The target is a mannose-6-phosphate isomerase-like protein of the cupin superfamily, from Pseudomonadota.

Target sequence: MKLLPLLFAALPALAMAQALPPVLHPDQLTAIQAAPGVTLWELSGRTAPAGARSDKVSVALFRLEPGKASAWSHNKLGEESFFVLSGEGEVWTDGKVQAVKPGSYIVIQPATVRSIRASKGVPLTFYAVTSPAWSSDDDVLTTVPAGAPK

Starting minibinder: MKSGSLKDKDGNETEYFYQESASGKKASIAVYKMGDSNAILVVKKDNDKLTLEPDGLDENGADAAIRPLLQIAEITDDPAFQERAAERLAKLVQ

This is the structural model for those sequences.
């Protein structure tokens, strides 16, 4: 004689209170100084605020003061995109330069040494998107590569 | 990421920008002359390995490397790395 146990005696009445995903505003976040005249705010990623943490994608807002540039570096694994919001400047990838303006978008493959630079007369703001999410283990800082202007 | 500034014996300022992995096994410091947007020195720790880029420093680069090497050696909890940093520092001050 075999008895089947009751799999579910009762489902509790579920309070469908789910954590509301946060709407983030950069001015409510801690600014990070990443290089001279370079400020970023992490919106999603490994150390983003609760509810926006992700190991799949990082998004940060960057602001470059006029004439300033992001650090030279490459990602070992991360694919990185820049989406320019305002200002003018240029992006350097493996010693080659391209102009950027509002609406400009670029996908940078892993192992590409790059720096993005603001024009001297205007600040440059852009989103940086990295997938998988950015980590310092993946980011390899360098000095200026051969062939890039000083 | 953390940052700071230093003055050398001649009063010239540099800025440095420090980052470290969550494990503490990797760290890097980028050093800039004041006003520059290209690092003049990058000091990297990878476990017990120490690298400097560039490896052959001129007088200004050597002076700028002293504090970053001391800082990395101080914060690391790795005796083999501390020894390598001390060896490199001794060569810079000769």
């Amino acid at each position: 004689m075999k008895l089947l146990p009751l799999l579910f005696a009762a489902l509790p009445a579920l309070a469908m209170a789910q954590a509301l995903p946060p709407v983030l505003h950069p001015d409510q976040l801690t600014a990070i100084q990443a290089a001279p005249g370079v400020t970023l705010w992490e919106l999603s990623g490994r150390t983003a605020p609760a509810g926006a943490r992700s190991d799949k994608v990082s998004v940060a807002l960057f602001r470059l003061e006029p004439g300033k540039a992001s650090a030279w570096s490459h990602n070992k694994l991360g694919e990185e995109s820049f989406f320019v919001l305002s200002g003018e400047g240029e992006v350097w990838t493996d010693g080659k330069v391209q102009a950027v303006k509002p609406g400009s978008y670029i996908v940078i493959q892993p192992a590409t040494v790059r720096s993005i630079r603001a024009s001297k007369g205007v600040p440059l703001t852009f989103y940086a998107v990295t997938s998988p999410a950015w980590s310092s283990d993946d980011d390899v800082l360098t000095t200026v590569p051969a062939g890039a202007p000083k | 990421m953390k940052s700071g500034s230093l003055k050398d014996k001649d009063g010239n300022e540099t800025e440095y920008f420090y980052q470290e992995s969550a494990s503490g096994k990797k760290a890097s410091i980028a050093v800039y002359k004041m006003g520059d947007s290209n690092a003049i020195l990058v000091v990297k720790k990878d476990n017990d390995k120490l690298t400097l880029e560039p490896d052959g420093l001129d007088e200004n680069g050597a002076d700028a490397a002293i504090r970053p090497l001391l800082q990395i050696a101080e914060i690391t909890d790795d005796p083999a790395f501390q020894e390598r940093a001390a060896e490199r520092l001794a060569k810079l001050v000769q």

Every structure here, and every gain, loss or tie, is a computational estimate rather than a measurement.

The binder mutant Gln82→Phe is predicted to be strongly affinity-lowering. Gln82 sits in the binder's second helix and has no steady contact with the target, yet with phenylalanine there the complex cannot be modelled with confidence. No lost contact explains this, and the starting design remains the running best.

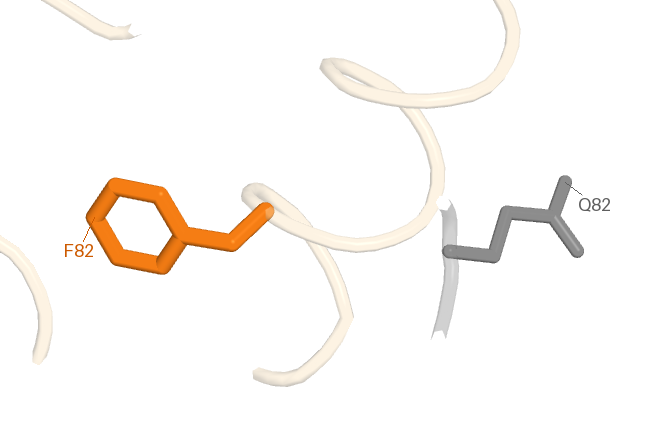
Gln82→Phe laid onto the earlier pose, with the old side chain gray and the new one orange; target residues, blue in close-ups, are too distant to appear. Only one of the repeated predictions is pictured each time, with dashes for its possible hydrogen bonds; some don't hold up in repeat predictions, and the text doesn't count them.

The Glu83→Lys mutant is expected to bind more strongly. This reverses a charge in the second helix, where neither side chain holds a target contact, so any benefit is presumably indirect. Lys83 is carried forward in the new running best.

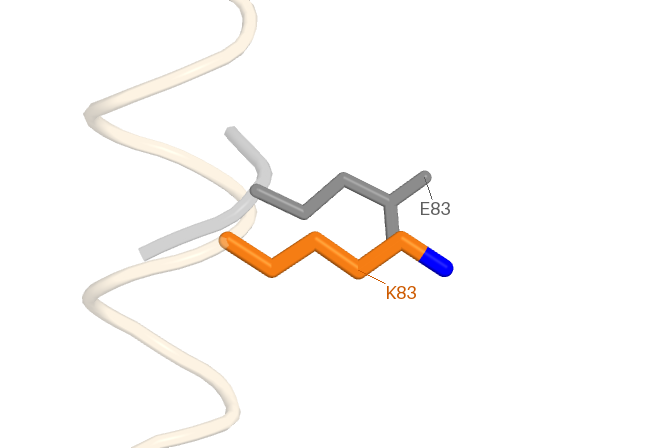
Glu83→Lys, with no target residue close enough to draw.

Checked in silico, Met34→Asn with Asn47→Gly and Ile66→Arg looks like an upgrade. The first two are in loops and the third is in the first helix, and none engages the target steadily before or after. The contacts offer no explanation, and no single mutation can take the credit. All three join the running best.

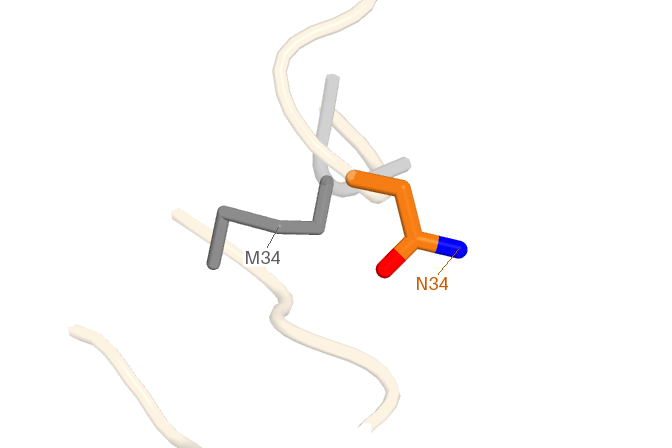
Met34→Asn, with no target residue in drawing range.

For Lys2→Leu with Pro68→Phe, the predicted outcome is a loss of affinity. Lys2, in the binder's first strand, makes a backbone-to-backbone hydrogen bond with target Gln33 that leucine does not keep. Position 68, in the first helix, has no steady target contact either way. The lost bond is a plausible cause, though this pair cannot separate the two effects.

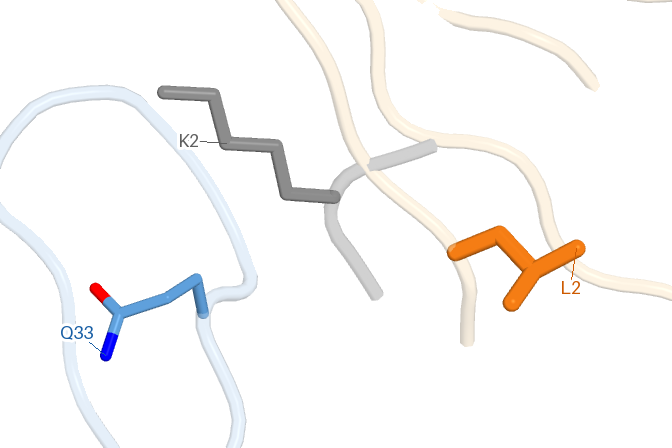
Lys2→Leu beside target Gln33.

The mutant combining Lys2→Leu and Ser23→Asp is computed to be affinity-lowering. The backbone bond to target Gln33 disappears again, as does a hydrogen bond from binder Gln19 to target Asp139. Loop position 23 gains a negative charge but no target partner, so nothing visibly makes up for those losses.

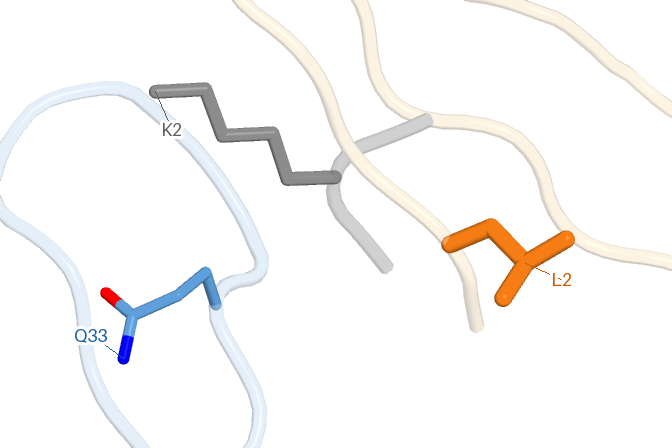
Lys2→Leu in this double mutant, with target Gln33.

The Tyr16→Phe, Ala22→Ser and Thr76→Ser mutant probably binds less strongly, going by the model. These are conservative swaps, one in the second strand and two in loops. None of the old or new residues has a lasting target contact, which leaves the drop unexplained.

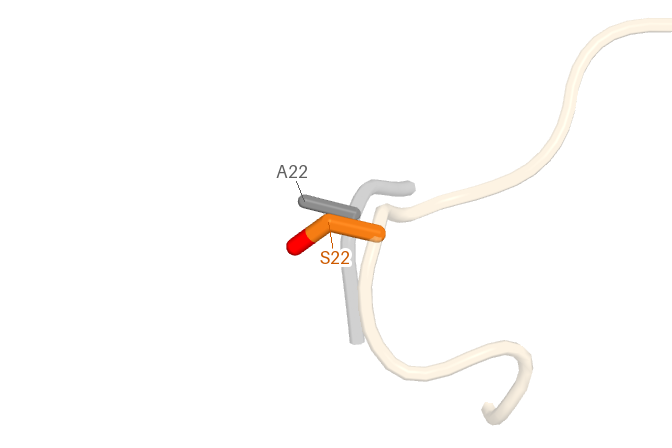
Ala22→Ser, with no target residue near enough to show.

In silico, Lys2→Met with Val42→Asp and Glu53→Lys looks like a major downgrade, and no reliable pose emerges. In the running best, Val42 in the fourth strand rests against target Leu141, Thr142 and Thr143, Glu53 in the fifth strand lies against target Thr142, and Lys2 bonds to target Gln33. Putting a carboxylate where valine meets leucine and threonines is probably costly, since a charge must shed water to fit there. The other two mutations could also contribute.

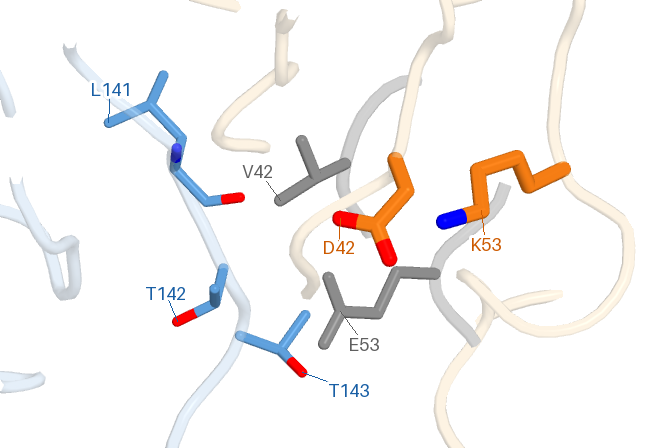
Val42→Asp and Glu53→Lys laid onto the earlier pose, with target Leu141, Thr142 and Thr143.

For Lys2→Leu alone, the prediction is a loss of affinity. The backbone bond to target Gln33 is gone, and this time only one mutation can be responsible. Leucine has the same backbone groups as lysine, so the side chain likely affects how this end of the strand lies against the target.

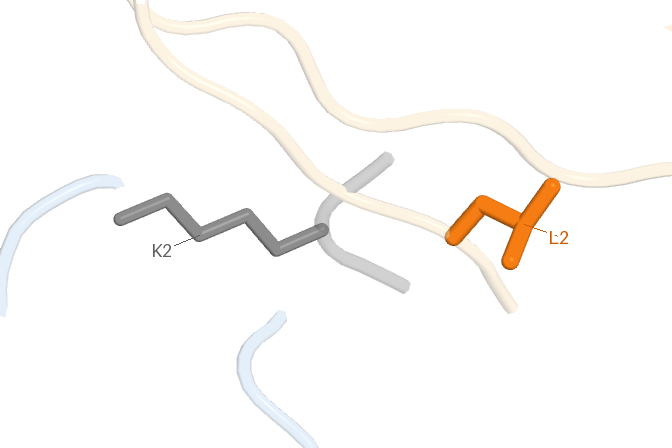
Lys2→Leu, with the old binder laid onto the new pose and no target residue in range.

The triple mutant Asn38→Gln, Ile40→Val and Glu53→Asp is predicted to lower affinity sharply. Loop residue Asn38 hydrogen-bonds to target Trp72 and the backbone of target Pro149 while nestling against target Val144; the longer glutamine keeps none of this. The shorter Asp53 loses target Thr142. In the fourth strand, Val40 settles against target Leu141, whereas isoleucine only grazed target Thr143.

The whole pose shifts too. Binder Ala22 gains a backbone hydrogen bond to target Asp137, and binder Lys26 moves clear of the like-charged target Lys76, but binder Gln19 and Ser21 lose their bonds to target Asp139 and Ser136. Each swap adds or removes just one carbon, which suggests that side-chain reach matters somewhere in this group.

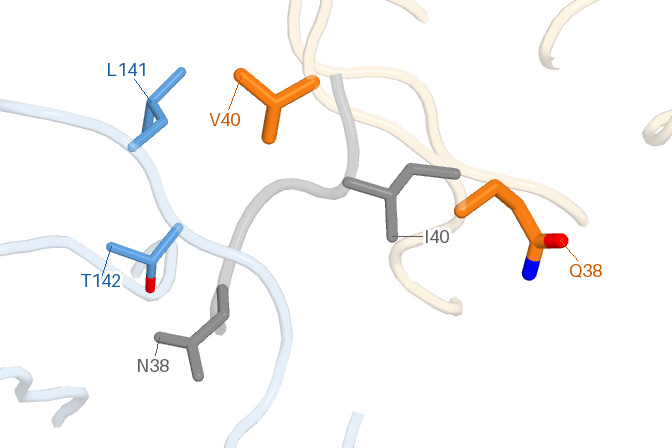
Asn38→Gln and Ile40→Val with target Leu141 and Thr142, the old binder laid onto the new pose.

The Phe17→His, Asp36→Tyr and Asn38→Tyr mutant is expected to bind far less strongly, and its placement on the target is uncertain. Phe17, in the second strand, normally covers target Gln33, Ala34, Ala35 and Pro36, a largely nonpolar stretch that should suit histidine less well. Tyrosine is probably too large to reproduce the hydrogen bonds of Asn38, while loop residue Asp36 only brushes target Pro36. The blame cannot be divided among them.

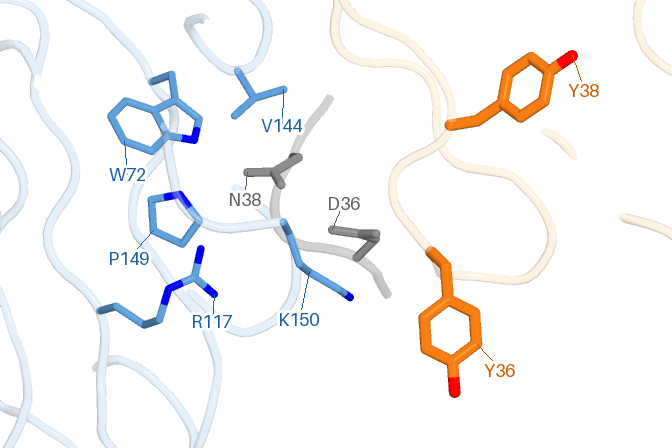
Asn38→Tyr and Asp36→Tyr laid onto the earlier pose, with target Trp72, Arg117, Val144, Pro149 and Lys150.

Checked computationally, Lys49→Glu looks like a downgrade. This fifth-strand position has no steady target contact with either charge. A longer-range electrostatic effect is possible, but the contacts do not show a cause.

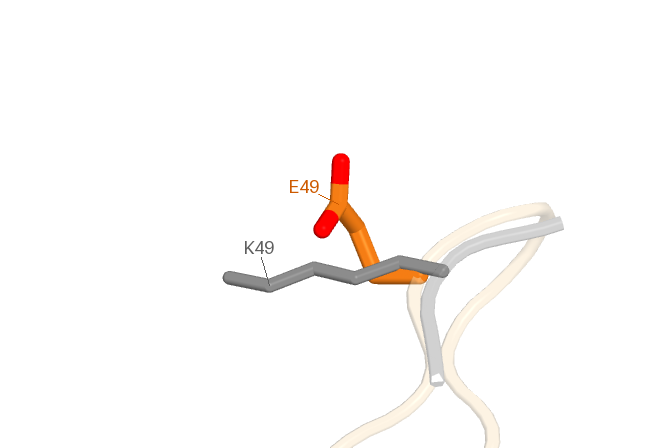
Lys49→Glu, with no target residue close enough to draw.

For Pro68→Phe alone, the predicted outcome is weaker binding. Replacing a helical proline might seem helpful, since it restores a backbone NH, but that does not pay off here. Neither residue holds a target contact that would explain the loss.

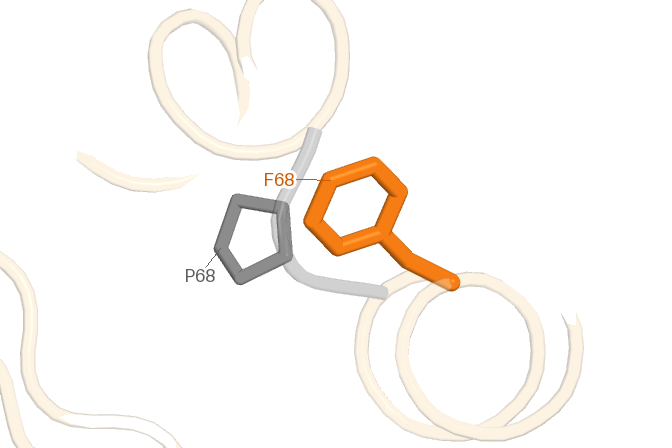
Pro68→Phe, with the old binder laid onto the new pose and no target residue nearby.

The double mutant Pro68→Phe and Gln82→Phe is predicted to be affinity-enhancing. Neither phenylalanine engages the target, but binder loop residue Asp55 now rests against target Thr143. The two rings may repack the helices and adjust the binding face indirectly. Each mutation lost on its own, although Gln82→Phe was tried only on the starting design, so the mutations kept since then could matter too. Both are carried into the running best.

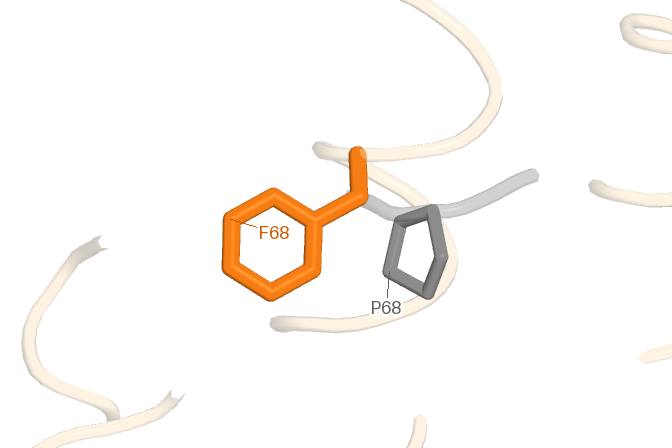
Pro68→Phe in the double mutant, with the old binder laid onto the new pose and no target residue in range.

The Ser28→Trp, Gly35→Trp and Ser37→Trp mutant probably binds much less strongly, according to the model, which finds no dependable pose. Gly35 makes a backbone hydrogen bond to target Lys68, and Ser37 sits against target Ala69 and bonds to its backbone. Ser28, in the third strand, just skims target Leu141. These small residues allow a close approach that three bulky indoles would likely obstruct.

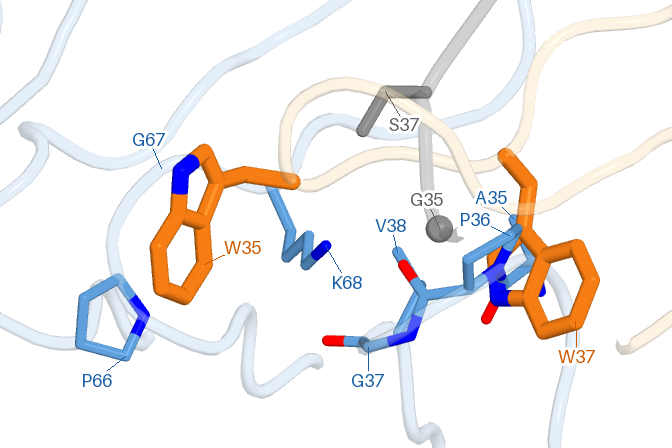
Ser37→Trp and Gly35→Trp laid onto the earlier pose, with target Ala35 to Val38 and Pro66 to Lys68.

In silico, Asp55→Glu looks like a wash. Both side chains lie against target Thr143 and form a salt bridge with target Lys150, and glutamate also reaches target Val144. The site seems to accept a carboxylate at either length, and the extra contact brings no clear benefit. The running best keeps Asp55.

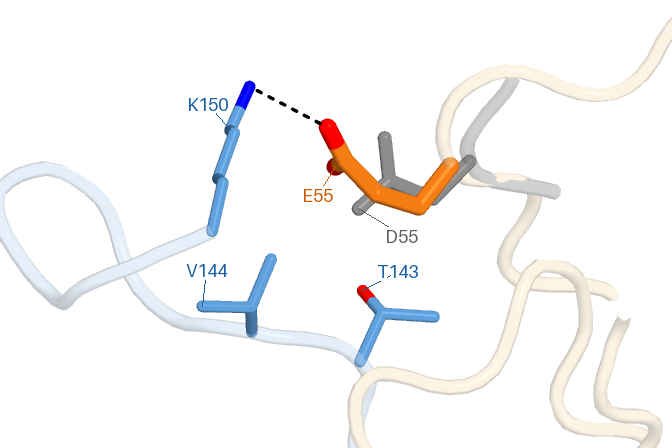
Asp55→Glu with target Thr143, Val144 and Lys150.

For Glu53→Pro, the prediction is a large loss of affinity. Glu53 by now only lightly touches target Leu141, Thr142 and Thr143, and proline loses even that. Binder Gln19 also loses its bond to target Asp139, and binder Asp55 its packing against target Thr143. Proline lacks a backbone NH and fits poorly in most strands, so a distorted fifth strand could explain why the damage spreads.

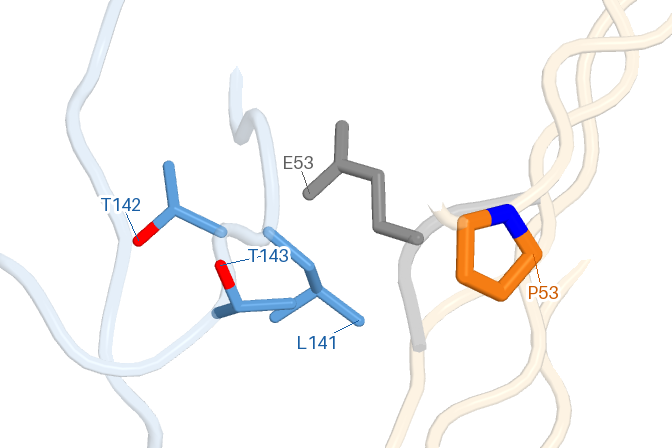
Glu53→Pro with target Leu141, Thr142 and Thr143.

The overall best carries Met34→Asn, Asn47→Gly, Ile66→Arg, Pro68→Phe, Gln82→Phe and Glu83→Lys. It is predicted to be far better than the start, with a confidently modelled interface.

Final sequence: MKSGSLKDKDGNETEYFYQESASGKKASIAVYKNGDSNAILVVKKDGDKLTLEPDGLDENGADAARRFLLQIAEITDDPAFFKRAAERLAKLVQ

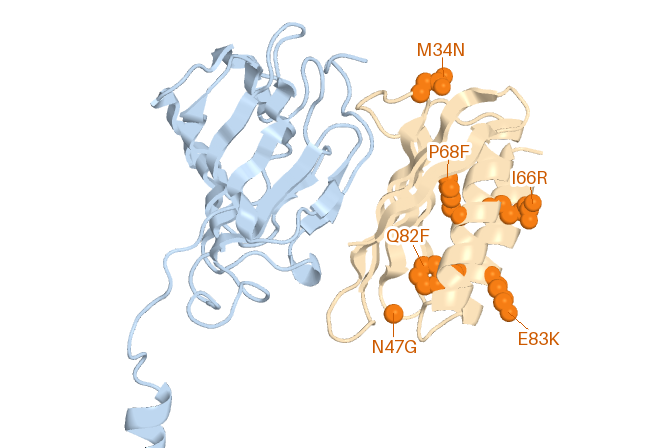
The final complex, with the target pale blue, the binder pale orange and the side chains that differ from the start as orange spheres.

The predictions favor a binder that covers the target's Gln33 to Pro36 stretch with aromatic and nonpolar side chains, here Phe17, Tyr32 and Met1. Along target Leu141 to Thr143, they favor a compact hydrophobic residue like binder Val42, with binder Lys44 bonding to the target backbone. Polar contacts complete the interface: binder Gln19 with target Asp139, the backbone bond between binder Ser21 and target Ser136, binder Asn38 with target Trp72 and Pro149, and either acidic residue at binder position 55 with target Lys150. Small residues at binder positions 35 and 37 appear to suit target Lys68 and Ala69.

On the binder, the predictions argue against leucine at position 2, glutamate at 49 and proline at 53. Judging only from combined mutations, they also discourage a charge at 42, histidine at 17 and larger side chains in the loop from 35 to 38. Every retained mutation lies at a position without steady target contact, so the predictions favor preserving the contact residues and varying the scaffold around them, including in combinations.